Biochemist: How does a small helical protein grip a surface made largely of strands and loops, where acidic side chains and exposed backbone are already well served by water? That is the problem posed by UPF0311 protein YveG from Halobacteria.

The target sequence: MADTRRDRPPEPTFEHAFDVEAEIDPAIEIGDTGDGHRRIIPIAGGTVSGRVEGEVLAAGADYQLFRADRPSTLVAKYAIETTDGDRIYVENEGIRFAPPEVSERIRDGRDVDPDQVYFRSVPSFETAPDLQWLTRSVFVATGVRMPDGVHLAVYRVA

The starting minibinder, 78 residues long: SEEEERRKRAALAKLEPRMERLGKRLQGAPPSEVRDIIEWAERRIRRIQEAPDGDPAQVEVLREFLARMQGELAKALQ

The two are predicted to dock like this:
């Protein structure tokens, strides 16, 4: 009698795809709402390097929601223009979590040790046919927040 | 290098309209909001001046913006 077992789903690996170095403007404070503390962070530009090379367009924002007893939620919507002139629409949803004193430094626009900040997200893309490899995979990103910018390293889940 | 100077010129050309957009956002803003932007501009100037490859032309653009915001704050407090 044949022994049948369910195969495990494959173990994921991560292949670096590209980096995004976004420049941000000062927050637009919505303030405390019934759903948490809301901020909108305009994206003012930036650079993209790696398997995608280009610029971040000054036409998007990061929509941040803070609640005291859980990580911040971050939803960024923006566009990249590649050096070849193609455009990529990005929706990047994630969380950022740090101890309260570190979070206060972030809010004040001060430097923090990135090892003290958990900043992870799941970007998705809408783009031209010759860039469809971006729409045929799941991606994750690790992030580092800087006083007037953010650096995202984007990986394909392989 | 020539590539470095090209990168600096491109960054500078983007900075000026960026500061114009930010200034428009702050027209008529409350004094507390204008103060926050002044502090932000001061921190950004300091970071550029402390960076080994900081571009002094960008500092000039930011200082002109800072002067405008300081003027807006002074008017709002009268």
């Amino acid at each position: 009698m044949a022994d049948t077992r369910r195969d495990r789903p494959p173990e994921p690996t991560f292949e670096h795809a590209f980096d995004v170095e976004a420049e941000i403007d000062p927050a637009i404070e919505i303030g405390d709402t019934g759903d948490g503390h809301r901020r909108i962070i305009p994206i003012a530009g930036g650079t993209v390097s790696g398997r995608v090379e280009g610029e971040v367009l000054a036409a998007g924002a990061d929509y941040q929601l803070f609640r005291a007893d859980r990580p911040s939620t971050l939803v960024a919507k923006y566009a990249i223009e590649t050096t070849d002139g193609d455009r990529i629409y990005v929706e990047n949803e994630g969380i950022r979590f740090a101890p309260p004193e570190v979070s206060e430094r972030i809010r004040d626009g001060r430097d923090v040790d990135p090892d003290q900040v958990y900043f992870r997200s799941v970007p998705s893309f809408e783009t031209a046919p010759d860039l469809q490899w971006l729409t045929r995979s799941v991606f994750v990103a690790t992030g580092v927040r800087m006083p007037d910018g953010v650096h995202l390293a984007v990986y394909r889940v392989a | 290098s020539e590539e470095e100077e090209r990168r600096k010129r491109a960054a500078l050309a983007k900075l000026e309209p960026r500061m114009e957009r930010l200034g428009k956002r702050l027209q008529g803003a409350p004094p507390s909001e204008v103060r926050d932007i002044i502090e932000w501009a001061e921190r950004r100037i300091r970071r550029i001046q402390e960076a080994p490859d900081g571009d002094p032309a960008q500092v000039e653009v930011l200082r002109e913006f800072l002067a405008r915001m300081q003027g807006e704050l002074a008017k709002a407090l009268q």

Structural biologist: Every structure and effect here is predicted, and none is measured. Each mutant is built on, and compared with, the best binder so far, the incumbent.

Biochemist: Binder Arg47, in helix 2, rests against target Pro147 and pairs with Asp148. How would R47Y fare?

Structural biologist: Likely worse than the incumbent. No reliable pose emerges, but tyrosine cannot supply the positive charge that probably suits this aspartate.

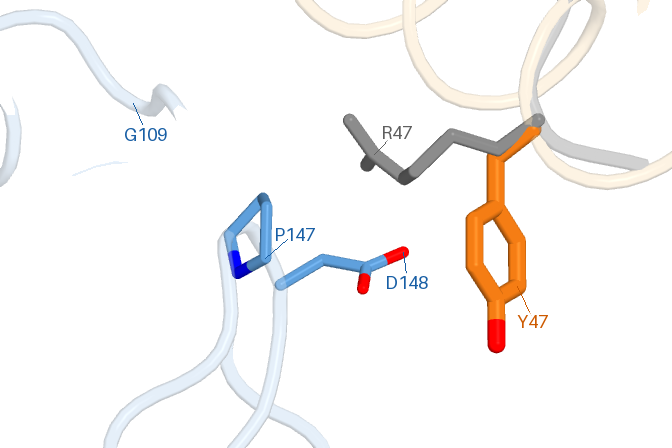
R47Y overlaid on the incumbent's pose, with the old side chain gray, the new one orange, and target Gly109, Pro147 and Asp148 blue. Throughout, dashed lines are the polar contacts of just the one model drawn; the text counts only contacts that most of the models share.

Biochemist: Ile37, on the same helix, touches target Pro26. Does I37Y weaken binding?

Structural biologist: Yes, the predicted loss is large. The binder's placement becomes uncertain, perhaps because the ring is too bulky for the space beside the proline.

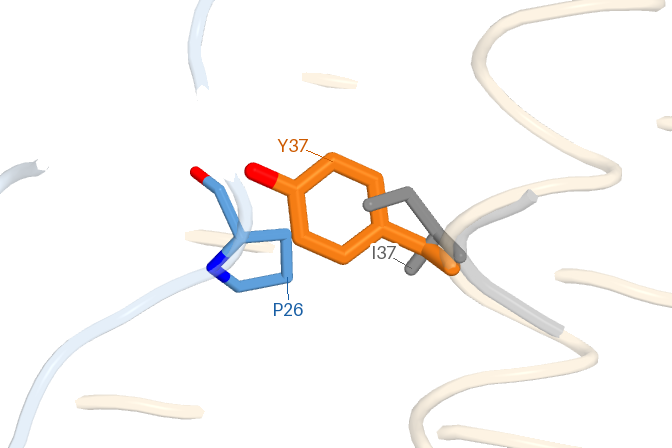
I37Y overlaid on the incumbent's pose, beside target Pro26.

Biochemist: In helix 1, Arg25 hydrogen-bonds to the backbone of target Pro26 and Ala27 and lies against Ile28. How does R25M affect the bound state?

Structural biologist: It is predicted to be strongly destabilised, with no dependable pose. Methionine offers a long nonpolar chain but donates no side-chain hydrogen bonds, which probably matter here.

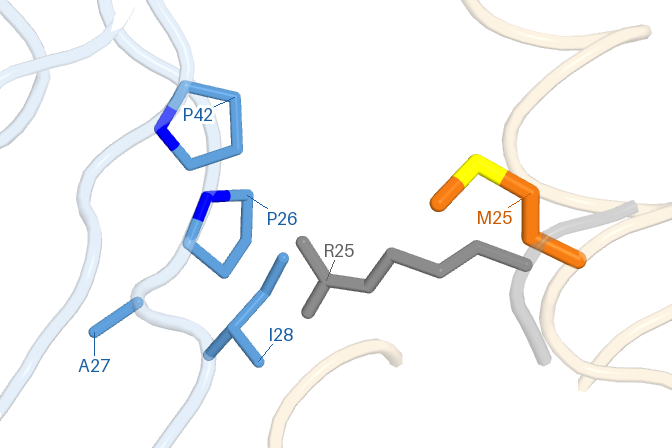
R25M overlaid on the incumbent's pose, near target Pro26, Ala27 and Ile28.

Biochemist: Arg18, also in helix 1, forms salt bridges with target Glu23 and Asp25, hydrogen-bonds to the Ile24 backbone and touches Ala44. How would R18Y compare?

Structural biologist: Likely far worse. Its contacts cannot be assigned, but a neutral ring seems a poor substitute for a guanidinium group that engages acids and backbone together.

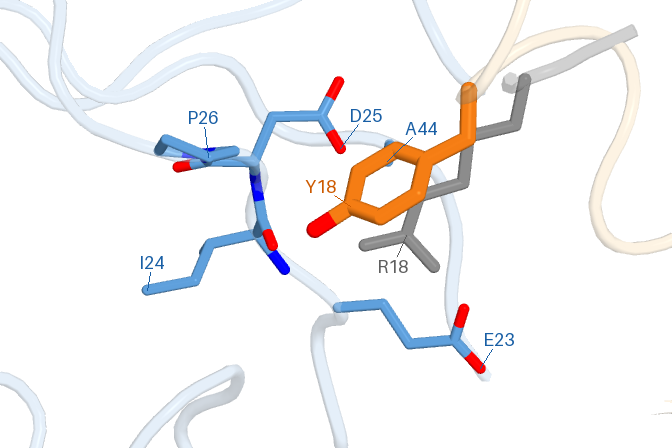
R18Y overlaid on the incumbent's pose, near target Glu23, Ile24 and Asp25.

Biochemist: Neighbouring binder Pro17 makes no lasting target contact. Does P17A weaken binding?

Structural biologist: No, predicted binding looks unaffected, and the incumbent stays. Alanine usually suits a helix better, but it makes no lasting contact either.

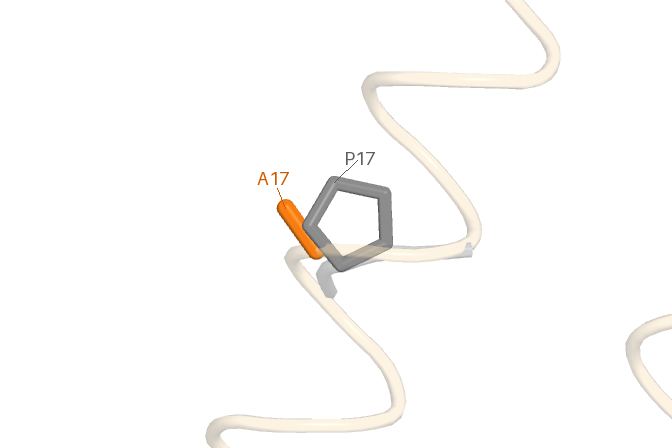
P17A, with no target residue close enough to draw.

Biochemist: Lys14, in helix 1, pairs with target Glu55, while the binder's Arg18 and Arg25 hold target backbone. What does K14E+R18H+R25V do to the bound state?

Structural biologist: It is expected to be greatly destabilised, and no clear pose results. Removing three positive charges and adding an acid plausibly suits this acidic surface badly, though the effects cannot be separated.

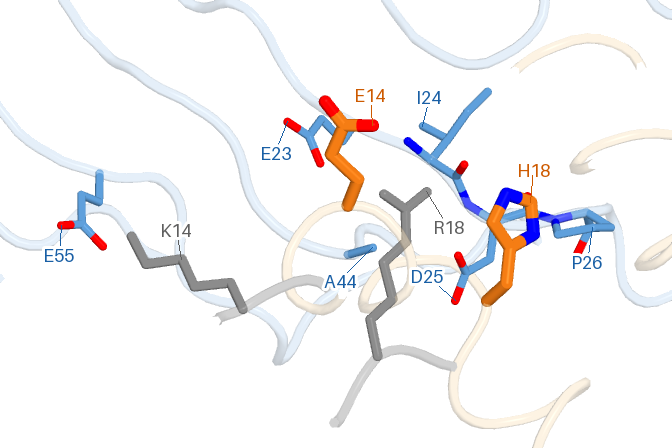
R18H and K14E overlaid on the incumbent's pose, near target Glu23, Asp25 and Glu55.

Biochemist: Were the binder to carry just K14N, changing that partner of target Glu55, how would it fare?

Structural biologist: Likely worse. The geometry is uncertain, but losing the salt bridge is a reasonable explanation.

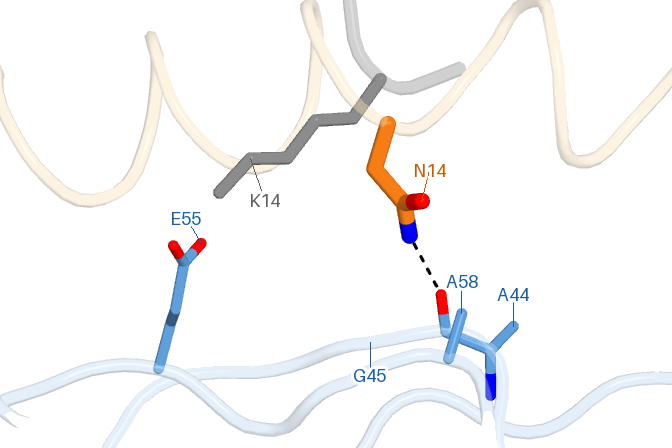
K14N near target Ala44, Glu55 and Ala58.

Biochemist: Binder Arg21 grazes target Ala44 and Ala58, while Leu22 in helix 1 and Trp40 in helix 2 both meet target Pro26. Does R21W+L22P+W40V weaken binding?

Structural biologist: Yes, severely in the prediction, leaving no trustworthy pose. Proline may disrupt the helix and valine may leave a gap, but no single mutation can be blamed.

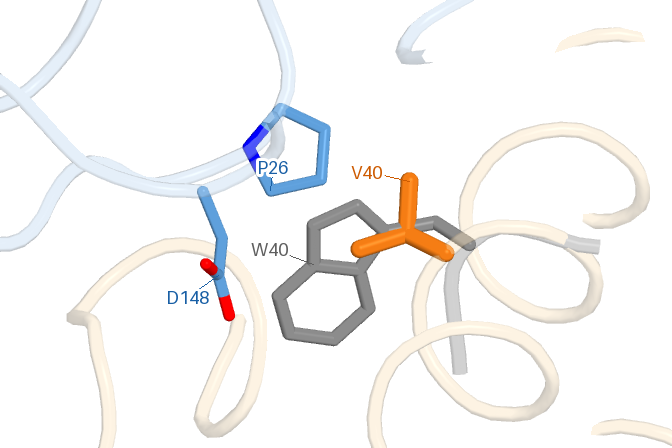
W40V overlaid on the incumbent's pose, near target Pro26 and Asp148.

Biochemist: R21M+I37W+W40G changes that same arginine and two helix 2 residues touching target Pro26. What happens to the bound state?

Structural biologist: It is predicted to be much less stable, with its arrangement unresolved. Crowding at binder position 37 and loss of the ring at 40 could both contribute.

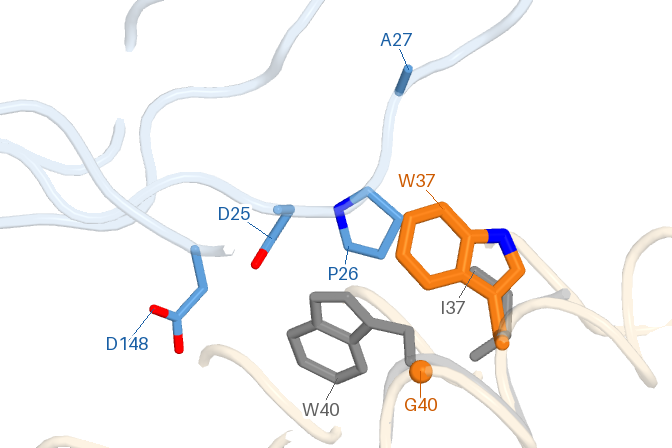
I37W and W40G overlaid on the incumbent's pose, near target Asp25, Pro26 and Asp148.

Biochemist: How would I37A fare, replacing the isoleucine that lies against target Pro26?

Structural biologist: Likely better, and it becomes the incumbent. Alanine only brushes the proline, so added contact does not explain the gain. A small residue may let the surrounding side chains settle more comfortably.

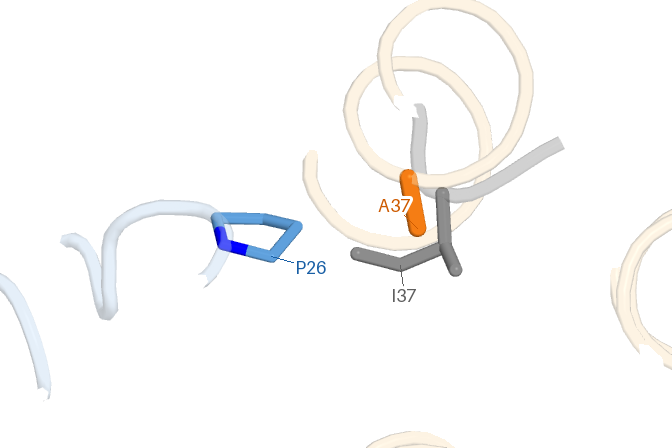
I37A beside target Pro26.

Biochemist: Arg43, in helix 2, scarcely reaches target Gly109. Does R43S weaken binding?

Structural biologist: No, it strengthens predicted binding and is carried forward. Serine fits against target Pro147 and hydrogen-bonds to Asp148. Binder Leu22 now meets target Asp25, binder Ala37 settles on target Pro26, and binder Asp36 bonds to the target's Ala27 backbone. The shorter side chain may permit a closer fit, although binder Lys14 and Arg18 lose target Glu55 and Ala44, respectively.

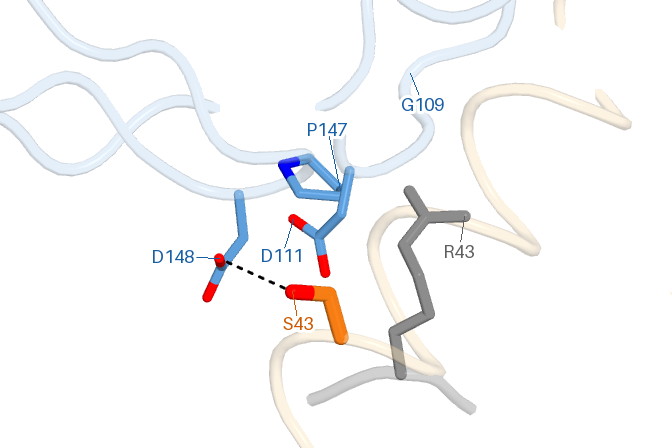
R43S near target Gly109, Pro147 and Asp148.

Biochemist: Glu39, a helical turn earlier, lies against target Gly109 and Arg110. How does E39A affect the bound state?

Structural biologist: The modelled complex is stabilised, giving a new incumbent. Alanine keeps only the glycine contact, so the contacts offer little explanation. It may avoid the cost of partly burying a carboxylate.

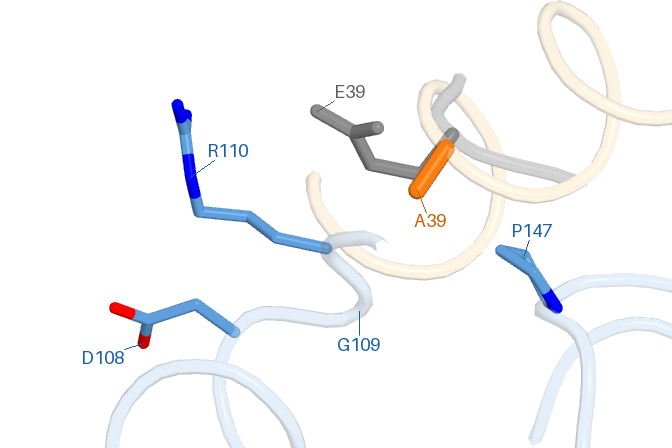
E39A near target Asp108, Gly109 and Arg110.

Biochemist: Binder Asp36 bonds to the target's Ala27 backbone and pairs with target Arg39. Binder Arg25 holds the same backbone stretch, and its neighbour Leu26 has no stable target contact. How would R25A+L26V+D36A fare?

Structural biologist: Likely far worse. Binder Ala25 and Val26 make no lasting contact, and Ala36 merely skims target Asp108 and Gly109. Binder Ala39 gains target Pro147, but other contacts go, including binder Arg18's bond to target backbone. Losing Arg25 is a plausible cause, given R25M, though it is not isolated here.

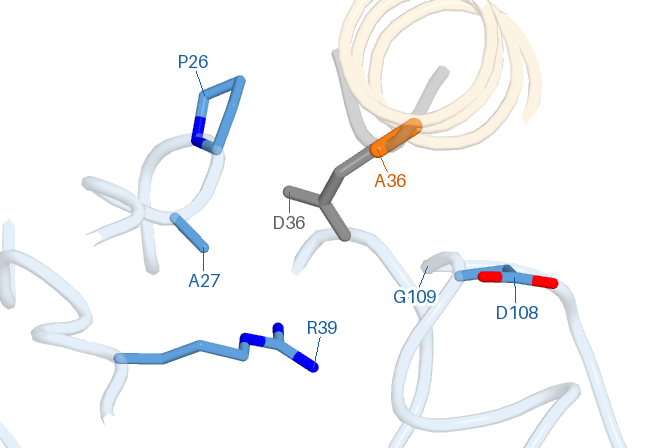
D36A near target Ala27, Arg39, Asp108 and Gly109.

Biochemist: Alongside that same Asp36, binder Ala39 touches target Gly109, and binder Arg44 rests on target Asp148. Does D36T+A39I+R44I weaken binding?

Structural biologist: No, predicted binding strengthens, and all three are kept. Thr36 lightly touches target Ala27, Glu29 and Asp108, Ile39 lies against target Arg110 and Pro147, and Ile44 stays against target Asp148. Added nonpolar packing may outweigh binder Ser32 losing target Glu29 and binder Arg46 losing its salt bridge to target Asp111. The credit belongs to the set.

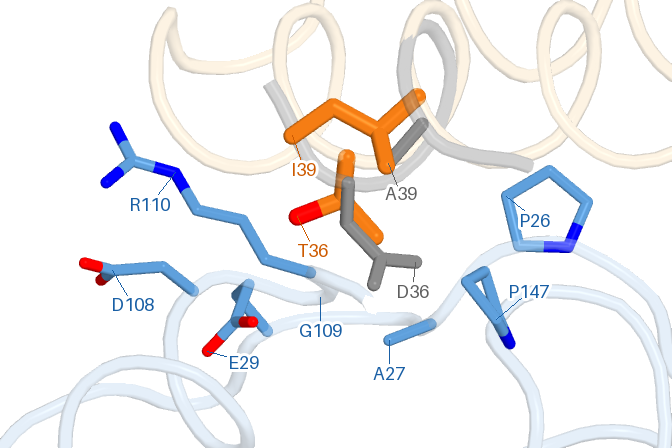
D36T and A39I near target Ala27, Glu29, Arg110 and Pro147.

Biochemist: Binder Trp40 now hydrogen-bonds to the target's Ile24 backbone and contacts its Asp25, Pro26 and Asp148. What is the impact of W40F on the bound state?

Structural biologist: It is predicted to be sharply destabilised, with no reliable pose. Phenylalanine is smaller and lacks the indole NH, so aromatic character alone seems insufficient.

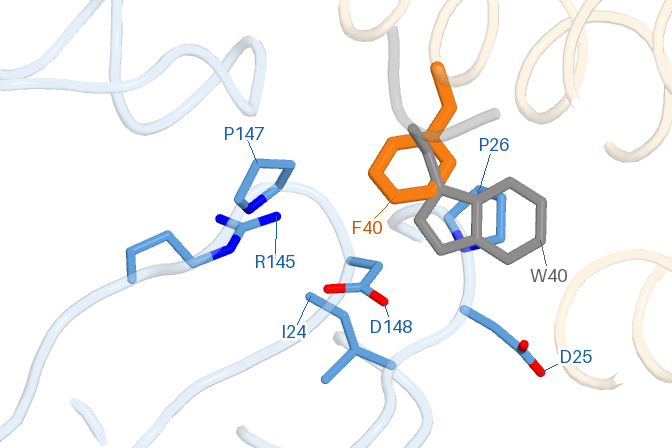
W40F near target Ile24, Asp25, Pro26 and Asp148.

Biochemist: In helix 2, Ser32 grazes target Glu29, while the binder's Ala37 and Trp40 sit against target Pro26. How would S32R+A37F+W40L compare?

Structural biologist: Likely far worse, and its placement is unclear. Losing the indole could account for much of that, judging by W40F, but the other mutations may contribute.

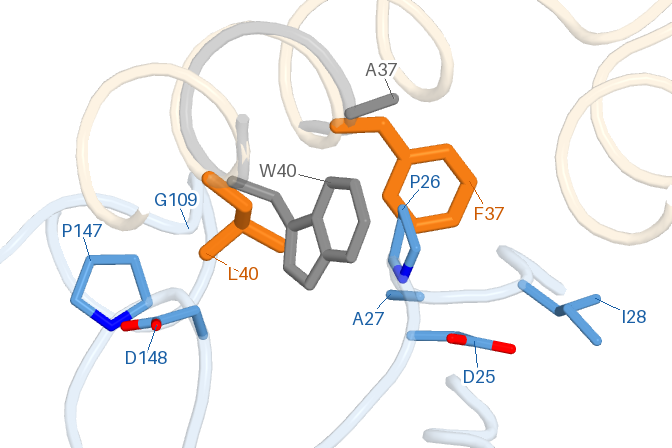
W40L and A37F overlaid on the incumbent's pose, near target Asp25, Pro26 and Asp148.

Biochemist: Does A37F alone, at that contact with target Pro26, weaken binding?

Structural biologist: Yes, it is predicted to. Phenylalanine still meets the proline, but binder Glu33 loses its hold on target Ile28 and Glu29. Bulk here probably displaces neighbouring contacts, consistent with I37Y and I37A.

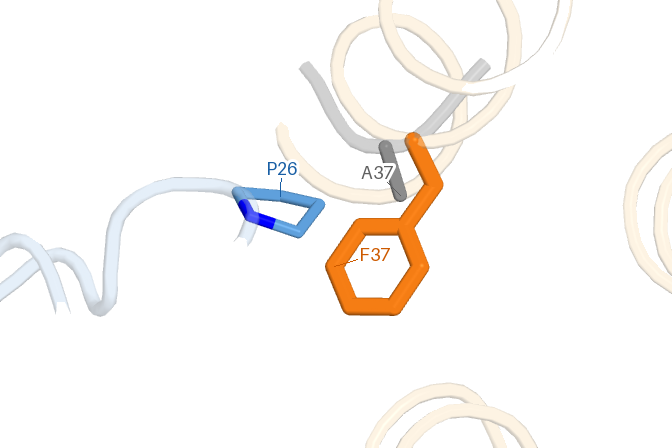
A37F beside target Pro26.

Biochemist: Glu33, in helix 2, lies along target Ile28 and Glu29 and hydrogen-bonds to the latter's backbone. How does E33K affect the bound state?

Structural biologist: The modelled complex is greatly destabilised. Lysine makes no lasting contact, probably because it cannot accept a backbone hydrogen bond as glutamate can. Binder Arg25 trades its backbone bonds for a salt bridge with target Asp25, which binder Leu22 no longer touches. New links from binder Trp40 to target Pro147 and binder Arg47 to target Asp111 apparently do not compensate.

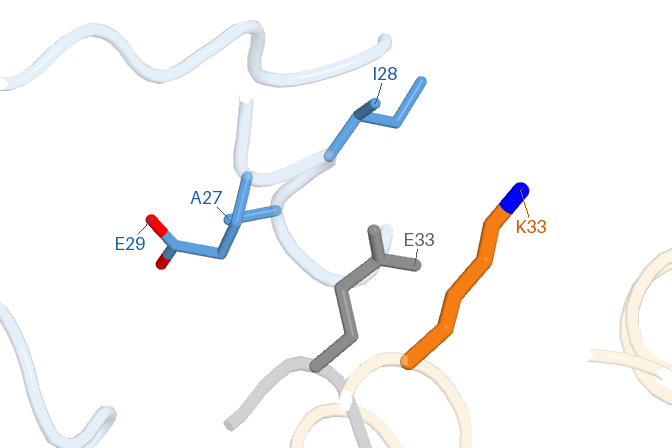
E33K near target Ala27, Ile28 and Glu29.

Biochemist: Which design comes out best overall?

Structural biologist: The one carrying D36T+I37A+A39I+R43S+R44I from those rounds, with position 39 passing from glutamate through alanine to isoleucine. It is predicted to bind far better than the start.

Its sequence: SEEEERRKRAALAKLEPRMERLGKRLQGAPPSEVRTAIIWAESIIRRIQEAPDGDPAQVEVLREFLARMQGELAKALQ

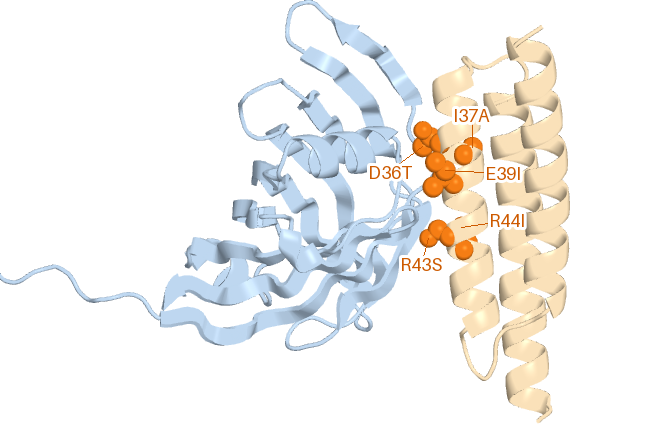
The final complex, with the target pale blue, the binder pale orange and side chains that differ from the start as orange spheres.

Biochemist: What does this target want from a binder?

Structural biologist: The predictions favor hydrogen bonds to the target backbone from Ile24 to Glu29, supplied by the binder's Arg18, Arg25, Glu33 and Trp40. Around target Pro26, they favor that tryptophan with leucine at binder position 22 and a small residue at 37. Binder Arg18 and Arg21 pair with target Asp25, and binder Arg47 with target Asp148. Near target Pro147 and Asp148, a short polar serine suits binder position 43, while isoleucines at 39 and 44 are supported only together with Thr36.

They disfavor bulky rings at 37, smaller replacements for Trp40, and removing the arginines at 18, 25 or 47. Nor is positive charge welcome everywhere on this acidic target: at binder position 33, they favor the glutamate that reaches the backbone.